Computed interface of a nanobody and its mutants on an NlpC/P60 domain

The target was an NlpC/P60 domain-containing protein from Alphaproteobacteria, possibly a single domain of it; many members of this family cut peptides of the bacterial cell wall. The binder was a nanobody of 125 residues, and both chains are numbered sequentially from the first residue shown. Structures and binding changes alike were computed, not measured in the laboratory.

Target sequence: MRALDDVHIANAARRWLGTPYRHQASCLGHGADCLGVIRGVWREVVGEEPQALPPYAPGWARGGDAGALGEAAARWLERETGPQDPPPPGRVLLFRLARQGPITHCGIMVEGGGFVHAYQNRAVTLSRFGRYWQARLAGVFRFPLTEG

Starting nanobody sequence: QVQLVESGGGSVQAGGSLRLSCAASGKTSSINLMGWFRQAPGKEREGVAALATRSGETYYADSVKGRFTVSLDNAKNTVYLQMNSLKPEDTALYYCAARAALPDTPERKRSRLYWGQGTQVTVSA

The two are predicted to dock like this:
Amino acid sequence: MRALDDVHIANAARRWLGTPYRHQASCLGHGADCLGVIRGVWREVVGEEPQALPPYAPGWARGGDAGALGEAAARWLERETGPQDPPPPGRVLLFRLARQGPITHCGIMVEGGGFVHAYQNRAVTLSRFGRYWQARLAGVFRFPLTEG
Amino acid sequence: QVQLVESGGGSVQAGGSLRLSCAASGKTSSINLMGWFRQAPGKEREGVAALATRSGETYYADSVKGRFTVSLDNAKNTVYLQMNSLKPEDTALYYCAARAALPDTPERKRSRLYWGQGTQVTVSA
């Protein structure tokens, strides 16, 4: 069962490839930021987005609301513990882009050792989960998909 | 709640065909993924085929690609599994499953998995 959910999530994430970058957007093919991709996949595999999430604070990437991404993940996603090298497909990855800095970036693992993300005014792209990104990994999470 | 009822199982000789149906009822508009799983005696349950209801994308296990086709009739909320060129290895209890976006509590959003009771498929040599 988990393998099918992982494939569903990964394919949902792949459909965002090429979506132009737009801050705070989550509109397939028209605009997304890194969180916007996660939100789009959430709408497909979980359901309605949580209404309680605050808007992105101005300058969240500049340290204004440095914990917001990590706090949202901890509240709405399920943290995975233990060694994951590499994380399985379908996992949400959180990153610290600066050493000892805040969590400001995220993406979704897909098959083949890569992940889908939108980074700083670039369209949604697939990147290899190599040493650069592994060194910046701050957390691994699952979507809340219960067995019923 | 979502309820799933399978039909169409039976016995067939190798090389034959069967068509399974799974009718969904209840809050069917919340279904995001429908699919088929199977479990042979003494083996783990495995995914066979699935269809993402929003995109129409289909997924197949490698062992059934080219032989099985999953499809959806939205008007009837029914997913089908057309099984062609059946092999004795396809003998199993076949389950319909649906992933539905239903909250567990007012303050949480979750997606739940619903199962049918299963329909037996037996393929003789």

In the starting model, the nanobody sat against two target helices, one running through Leu4, Asp5, Val7, His8, Asn11 and Arg15 and the other through Trp42 to Val46, and against the target's C-terminal segment, Pro144 to Gly148. Binder CDR1 placed Asn32 at target Glu44 and Leu33 on target Leu4 and His8. In CDR2, Ala50 and Tyr59 packed on the first helix, Arg54 on Glu44, and Glu57 formed a salt bridge with Arg15. CDR3 supplied Arg99, which paired with target Asp5; Lys109, which paired with Glu48; and Ser111, whose backbone hydrogen-bonded with that of Pro144 and Thr146. Leu113 lay on target Met1 and Glu147. The starting design was the first parent, and each mutant below was compared with the parent current at that point.

The first mutant carried a single CDR3 substitution, p.Thr105Lys, and its predicted affinity fell. Neither the old threonine nor the new lysine held a steady contact with the target, so the modelled contacts do not explain the drop. The parent was unchanged.

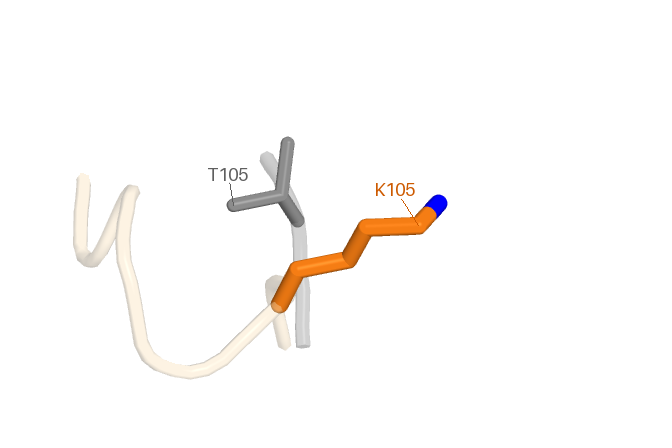
Close-up of p.Thr105Lys, with the old side chain in gray and the new one in orange; no target residue is close enough to be drawn. In every panel, a dashed line is a polar contact in that particular model; only those that persist from model to model count as bonds in the text.

A mutant combining p.Ser55Gln and p.Glu57Trp in CDR2 with p.Ser111Tyr in CDR3 was expected to be a far weaker binder. In the parent, Ser55 packed on target Arg15, Glu57 paired with the same arginine, and Ser111 lay against Val46, its side chain hydrogen-bonded to the backbone of Val45. The mutant's pose was too uncertain for its contacts to be read. One possible reason is that tyrosine was too bulky for the place held by the small Ser111. The parent was kept.

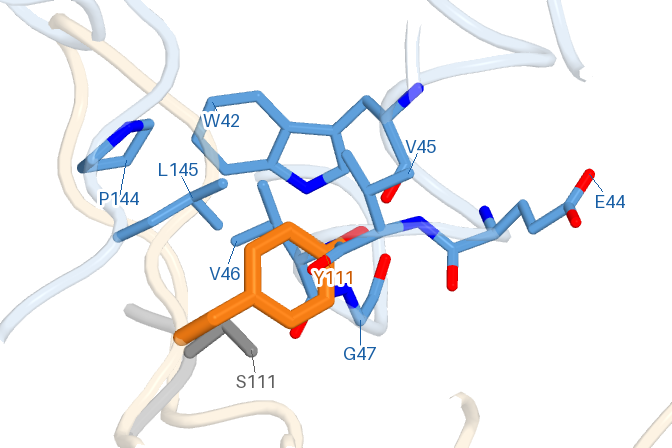
Close-up of p.Ser111Tyr laid onto the earlier design's pose, near target Trp42, Glu44, Val45, Val46, Gly47, Pro144 and Leu145.

Three neighboring CDR3 substitutions, p.Lys109Pro, p.Ser111Ala and p.Arg112Tyr, were strongly disfavored by the calculation when made together. Parent Lys109 packed on target Trp42 and formed a salt bridge with Glu48, Ser111 made the contacts already described, and Arg112 only grazed Thr146 and Gly148. No dependable pose emerged for the mutant. Proline has no charge to offer Glu48, which may have contributed, though the three effects cannot be separated. The parent stayed in place.

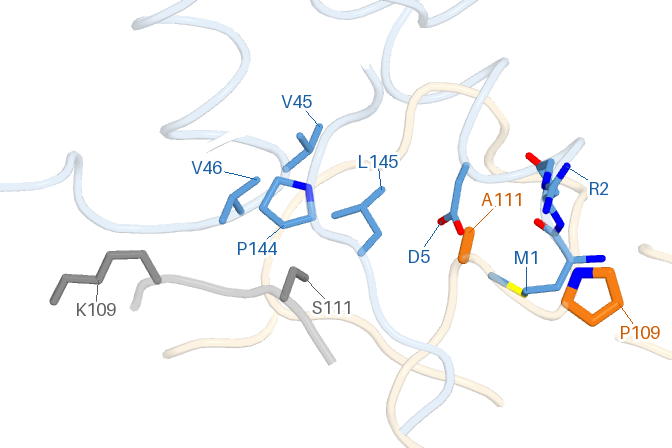
Close-up of p.Ser111Ala and p.Lys109Pro laid onto the earlier design's pose, near target Met1, Arg2, Asp5, Val45, Val46, Pro144 and Leu145.

For p.Leu113Gly, alone in CDR3, predicted affinity rose. Leucine had packed on target Met1 and Glu147; glycine gave up that packing but kept the backbone hydrogen bond with Thr146. Binder Asn32 moved its packing from Glu44 to Val45, and Ala52 came to rest on His8. The side chain at 113 was apparently dispensable, and its small replacement may have let the surrounding contacts settle. This mutant became the parent, carrying Gly113 forward.

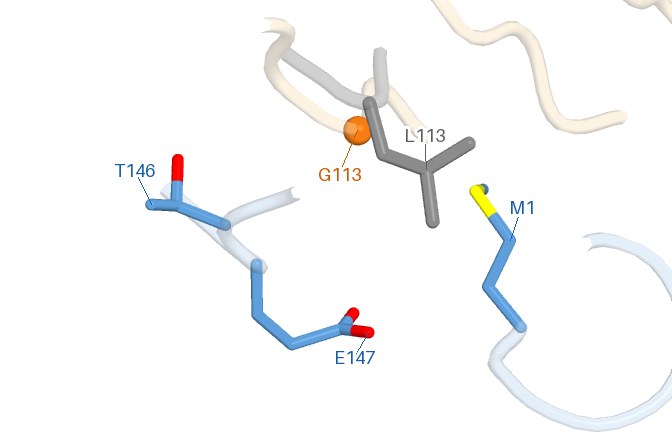
Close-up of p.Leu113Gly, near target Met1, Thr146 and Glu147.

The combination of p.Glu57Gln in CDR2 with p.Ala98Ile and p.Ser111Gln in CDR3 was predicted to be severely deleterious. Gln57 only brushed target Arg15 where glutamate had paired with it, and residue 98 merely grazed Met1 before and after. Gln111, however, kept the backbone pairing with Pro144 and Thr146 and added packing on Leu145. The contacts therefore do not account for so large a loss. None of the three substitutions was kept.

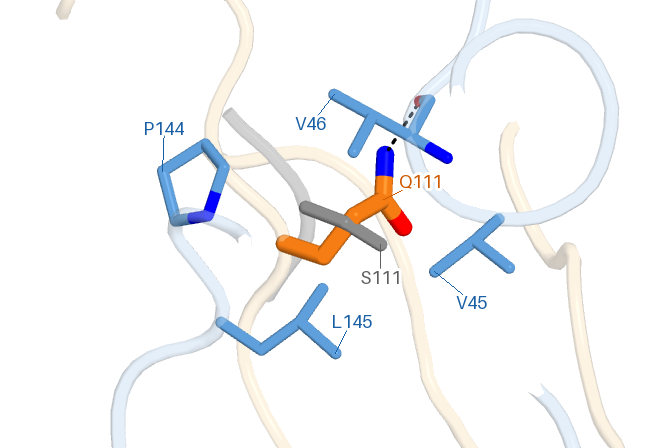
Close-up of p.Ser111Gln, near target Val45, Val46, Pro144 and Leu145.

With p.Tyr59Val in CDR2 and p.Lys109His and p.Ser111Leu in CDR3, the mutant was expected to be a weaker binder. Val59 kept its packing on target Val7 but lost His8 and Asn11. Leu111 gained packing on Val45 and Leu145, whereas His109 lost the salt bridge with Glu48 and made only slight contacts. Losing a firm positive charge opposite that glutamate is a plausible cause, as it was for Pro109. The parent was retained.

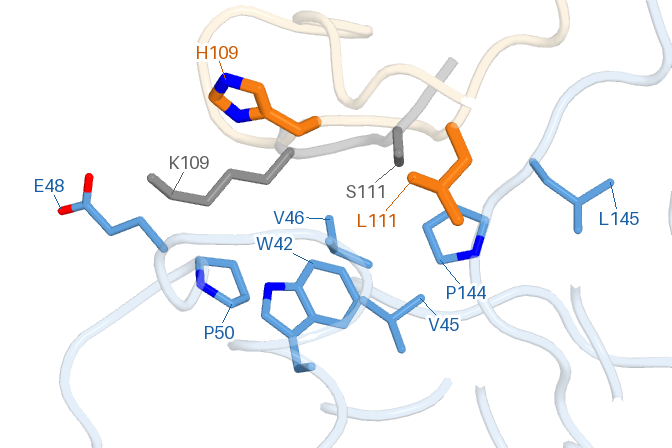
Close-up of p.Ser111Leu and p.Lys109His, near target Trp42, Val45, Val46, Glu48, Pro50, Pro144 and Leu145.

The mutant with p.Asn32Ser in CDR1 and p.Arg99Asp and p.Pro106Tyr in CDR3 was predicted to lose a great deal of affinity. Parent Arg99 formed salt bridges with target Asp5 and Glu147 and hydrogen-bonded to the backbone of Thr146; Asn32 bonded to the backbone of Val45, and Pro106 just reached Trp76. The mutant's placement could not be trusted. Aspartate at 99 would set like charges against each other, the likeliest source of trouble. The parent did not change.

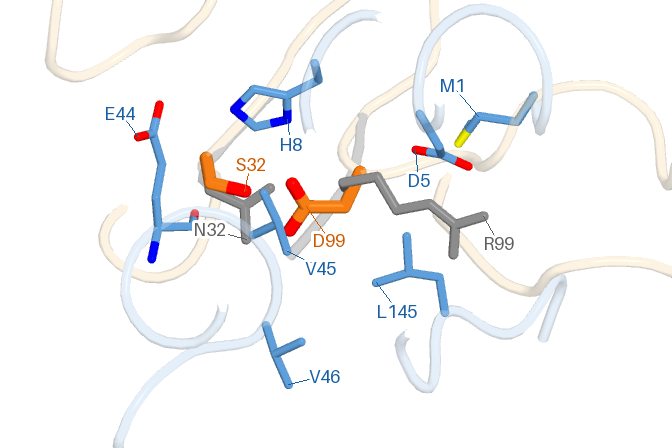
Close-up of p.Arg99Asp and p.Asn32Ser laid onto the earlier design's pose, near target Met1, Asp5, His8, Glu44, Val45, Val46 and Leu145.

Also tested together were p.Asn32Phe in CDR1 and p.Arg110Tyr and p.Arg112Lys in CDR3, a set expected to reduce affinity greatly. In the parent, Asn32 hydrogen-bonded to the backbone of target Val45, Arg110 packed on Pro144, and Arg112 on Gly148. The mutant again lacked a reliable pose. Phenylalanine's side chain cannot form the hydrogen bond that asparagine made, which may be part of the answer. The parent was left as it was.

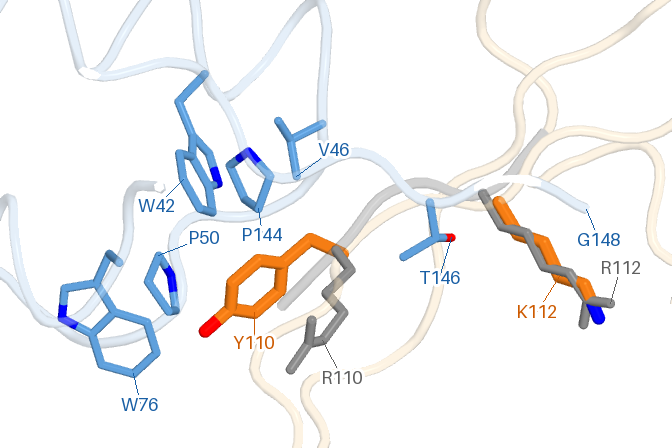
Close-up of p.Arg110Tyr and p.Arg112Lys, near target Trp42, Val46, Pro50, Trp76, Pro144, Thr146 and Gly148.

Three more CDR3 substitutions, p.Ala101Asp, p.Glu107Thr and p.Tyr114Ser, formed a mutant that the calculation disfavored by a wide margin. The parent residues had only light contacts: Ala101 with target Val46 and Gly47, Glu107 with Arg75 and Trp76, and Tyr114 with Met1. With no trustworthy mutant pose, these contacts leave the size of the loss unexplained. All three substitutions were dropped.

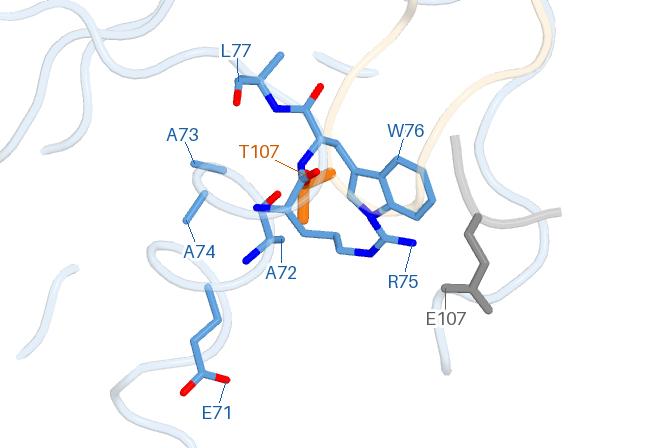
Close-up of p.Glu107Thr laid onto the earlier design's pose, near target Glu71 through Leu77.

A mutant joining p.Leu33Phe in CDR1 to p.Glu107Leu and p.Arg112Lys in CDR3 had a much lower predicted affinity. Phe33 packed on target His8, as leucine had, and also on Leu4, while Leu107 gained packing on Trp76. Lys112 lost its hold on Gly148 and only touched Thr146. More nonpolar contact thus did not mean stronger predicted binding; the extra bulk of phenylalanine may have been costly, but the set does not isolate it. The parent remained.

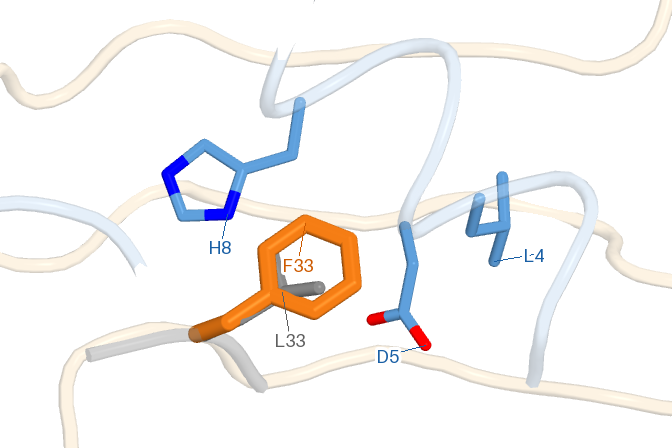
Close-up of p.Leu33Phe, near target Leu4, Asp5 and His8.

The substitutions p.Ser29Phe and p.Asn32Lys in CDR1 and p.Thr105Ser in CDR3 were predicted to be beneficial together. Residues 29 and 105 had no steady target contact in either form. Lys32 exchanged asparagine's hydrogen bond to the backbone of Val45 for light contacts spread from His8 to Gly47, Glu44 among them. A positive charge near that glutamate may have helped, although the other two substitutions could have contributed. All three entered the new parent.

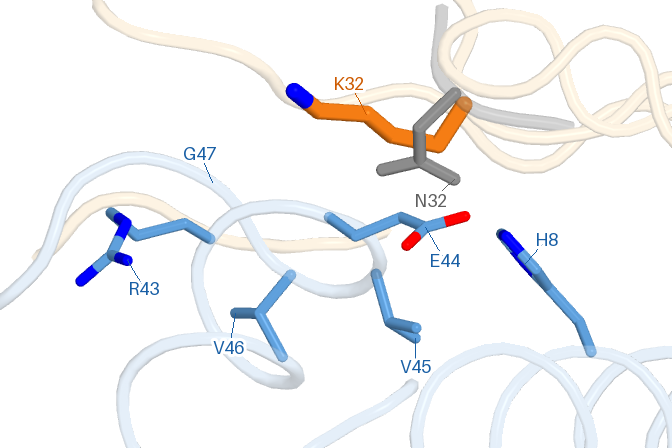
Close-up of p.Asn32Lys, near target His8, Arg43, Glu44, Val45, Val46 and Gly47.

For p.Met34Trp in CDR1 combined with p.Arg54Ile and p.Glu57Ile in CDR2, the mutant was expected to be a stronger binder. Residue 34 made no steady target contact before or after. Ile54 still packed on target Glu44, while Ile57 gave up the salt bridge with Arg15 for slight contact with Asn11 and Arg15. Lys32 now hydrogen-bonded to the backbone of Arg43. The lost salt bridge was evidently affordable in this model, but the gain cannot be assigned to one substitution. The mutant became the parent with all three included.

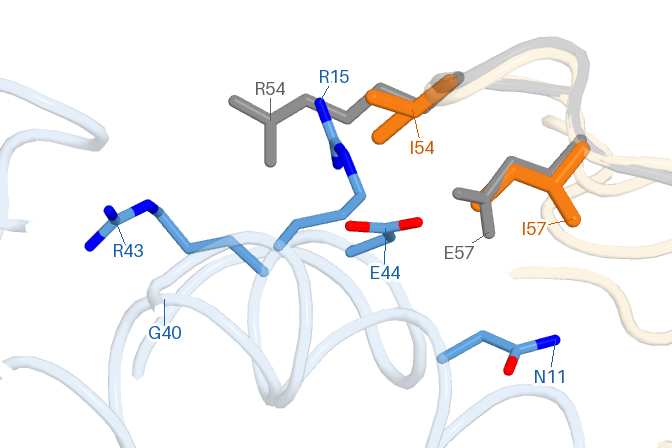
Close-up of p.Arg54Ile and p.Glu57Ile, near target Asn11, Arg15, Gly40, Arg43 and Glu44.

Changing only CDR2 residue 54 again, p.Ile54His was predicted to be deleterious. Histidine packed on target Glu44 just as isoleucine had, and Arg99 even regained packing on Met1, so the contact list does not show the cost. The more polar histidine may simply suit this spot less well than isoleucine. Ile54 was retained.

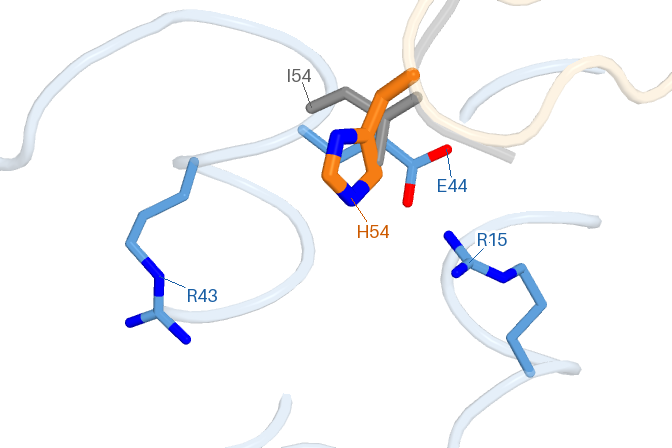
Close-up of p.Ile54His, near target Arg15, Arg43 and Glu44.

The mutant with p.Thr28Ile in CDR1 and p.Pro103Glu and p.Arg112Lys in CDR3 was predicted to be essentially neutral. Residues 28 and 103 had no steady target contact in either form. Lys112 packed on target Gly148, as arginine had, and also on Glu147; keeping the positive charge fits the small effect. With no clear gain, the parent was not replaced.

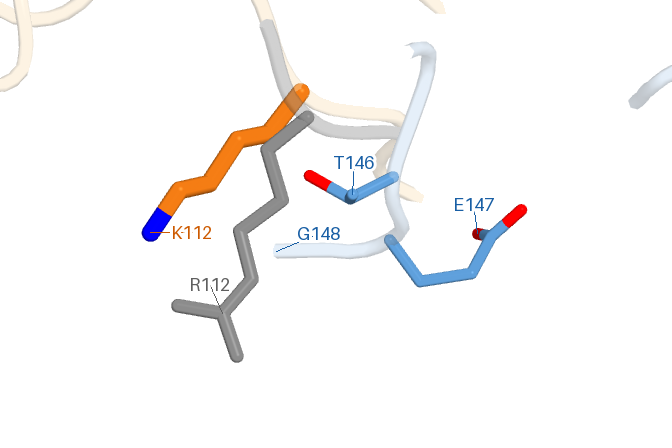
Close-up of p.Arg112Lys, near target Thr146, Glu147 and Gly148.

In CDR1, p.Leu33Ala by itself was expected to reduce affinity. Leucine had packed on both target Leu4 and His8, whereas alanine reached only His8. The smaller side chain probably left part of this nonpolar contact unfilled. Leu33 stayed in the parent.

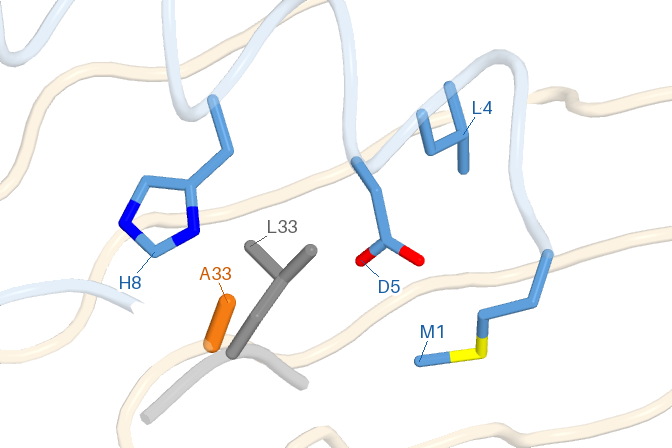
Close-up of p.Leu33Ala, near target Met1, Leu4, Asp5 and His8.

A further set, p.Gly56Asp in CDR2 with p.Asp104Gly and p.Arg112Lys in CDR3, was disfavored by the calculation. Positions 56 and 104 did not contact the target steadily before or after, and residue 112 packed on target Gly148 as either arginine or lysine. The contacts offer no reason for the decline. The parent carried on without these substitutions.

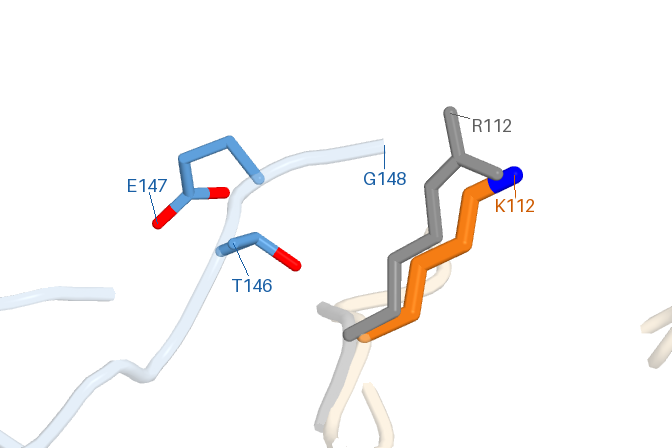
Close-up of p.Arg112Lys, near target Thr146, Glu147 and Gly148.

Predicted affinity rose for the mutant uniting p.Lys32Arg and p.Gly35Pro in CDR1 with p.Tyr59Gln in CDR2. Arg32 kept the hydrogen bond to the backbone of target Arg43 and the packing on Val45, and added packing on Glu44. Gln59 hydrogen-bonded to the backbone of Leu4 and packed on Leu4 and Val7, where the parent's tyrosine had held no steady contact. Residue 35 grazed Leu4 in both forms. The polar side chain of Gln59 offers a reasonable explanation, but not a proven one. All three substitutions passed into the new parent.

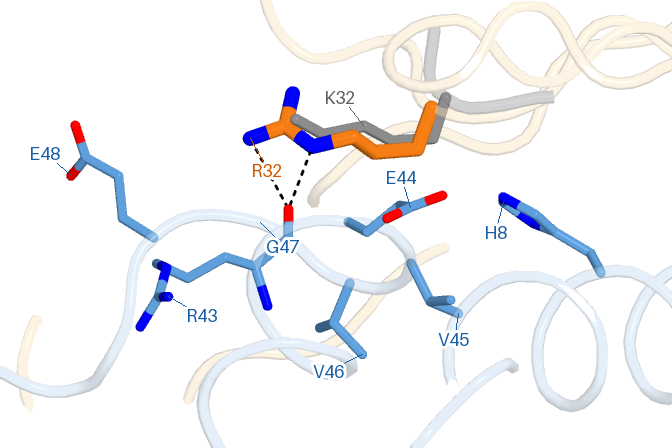
Close-up of p.Lys32Arg, near target His8, Arg43, Glu44, Val45, Val46, Gly47 and Glu48.

The single CDR1 substitution p.Pro35Trp was predicted to be strongly deleterious. Proline had only skimmed target Leu4, and the tryptophan mutant had no pose firm enough to interpret. Tryptophan's much greater bulk is the likeliest difficulty. Pro35 was kept.

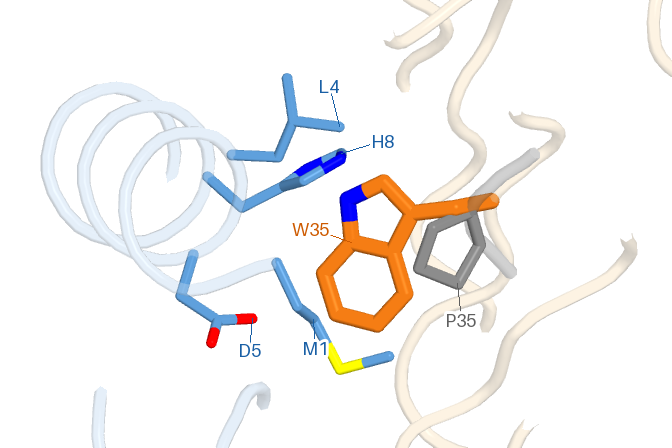
Close-up of p.Pro35Trp, near target Met1, Leu4, Asp5 and His8.

The overall best was therefore the mutant that introduced Arg32, Pro35 and Gln59. Relative to the starting design it also carried Phe29, Trp34, Ile54, Ile57, Ser105 and Gly113. Its predicted affinity was far higher than that of the start, and its interface was modelled with confidence.

Final nanobody sequence: QVQLVESGGGSVQAGGSLRLSCAASGKTFSIRLWPWFRQAPGKEREGVAALATISGITQYADSVKGRFTVSLDNAKNTVYLQMNSLKPEDTALYYCAARAALPDSPERKRSRGYWGQGTQVTVSA

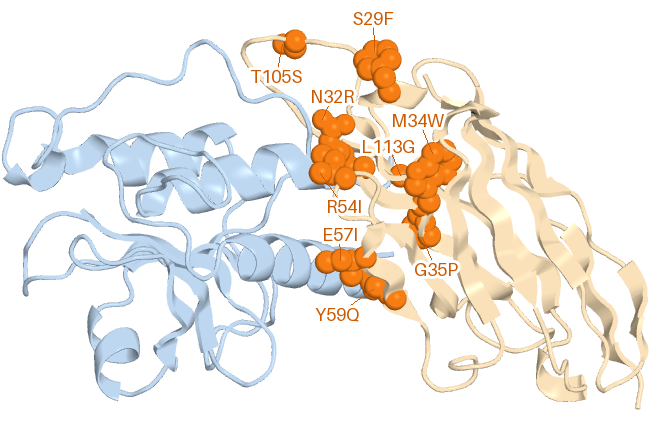
The whole final complex, with the target in pale blue, the binder in pale orange and the side chains that differ from the start as orange spheres.

Taken together, the predictions favored a binder that matched the target's mixed surface. Next to target Leu4 and His8, position 33 favored leucine: alanine alone was worse, and phenylalanine fared badly in a set. Position 32, beside Glu44, appeared to favor a long, positively charged side chain, since lysine and then arginine arrived in improved mutants, though never alone. At 54, isoleucine was better than histidine in a direct comparison. Isoleucine at 57 and glutamine at 59 were found in improved sets, so their support is less direct.

In CDR3, Arg99 faced target Asp5 and Glu147, and a positive charge there is the sensible choice; its reversal was tried only in a losing set. Lys109 likewise faced Glu48, and both replacements belonged to weaker mutants. Ser111 paired along the C-terminal segment, and tyrosine, alanine, glutamine and leucine all appeared in losing sets, which favors keeping serine without proving it. Glycine at 113 was favored on its own, as the backbone contact there outlasted the loss of the side chain. Lysine at 112 gave mixed results in company, so arginine remains the safer choice.

The predictions advise against tryptophan at 35, negative charge at 99, and judging a substitution by its number of contacts alone. Positions without target contact also deserve care: p.Thr105Lys lowered predicted affinity without touching the target at all.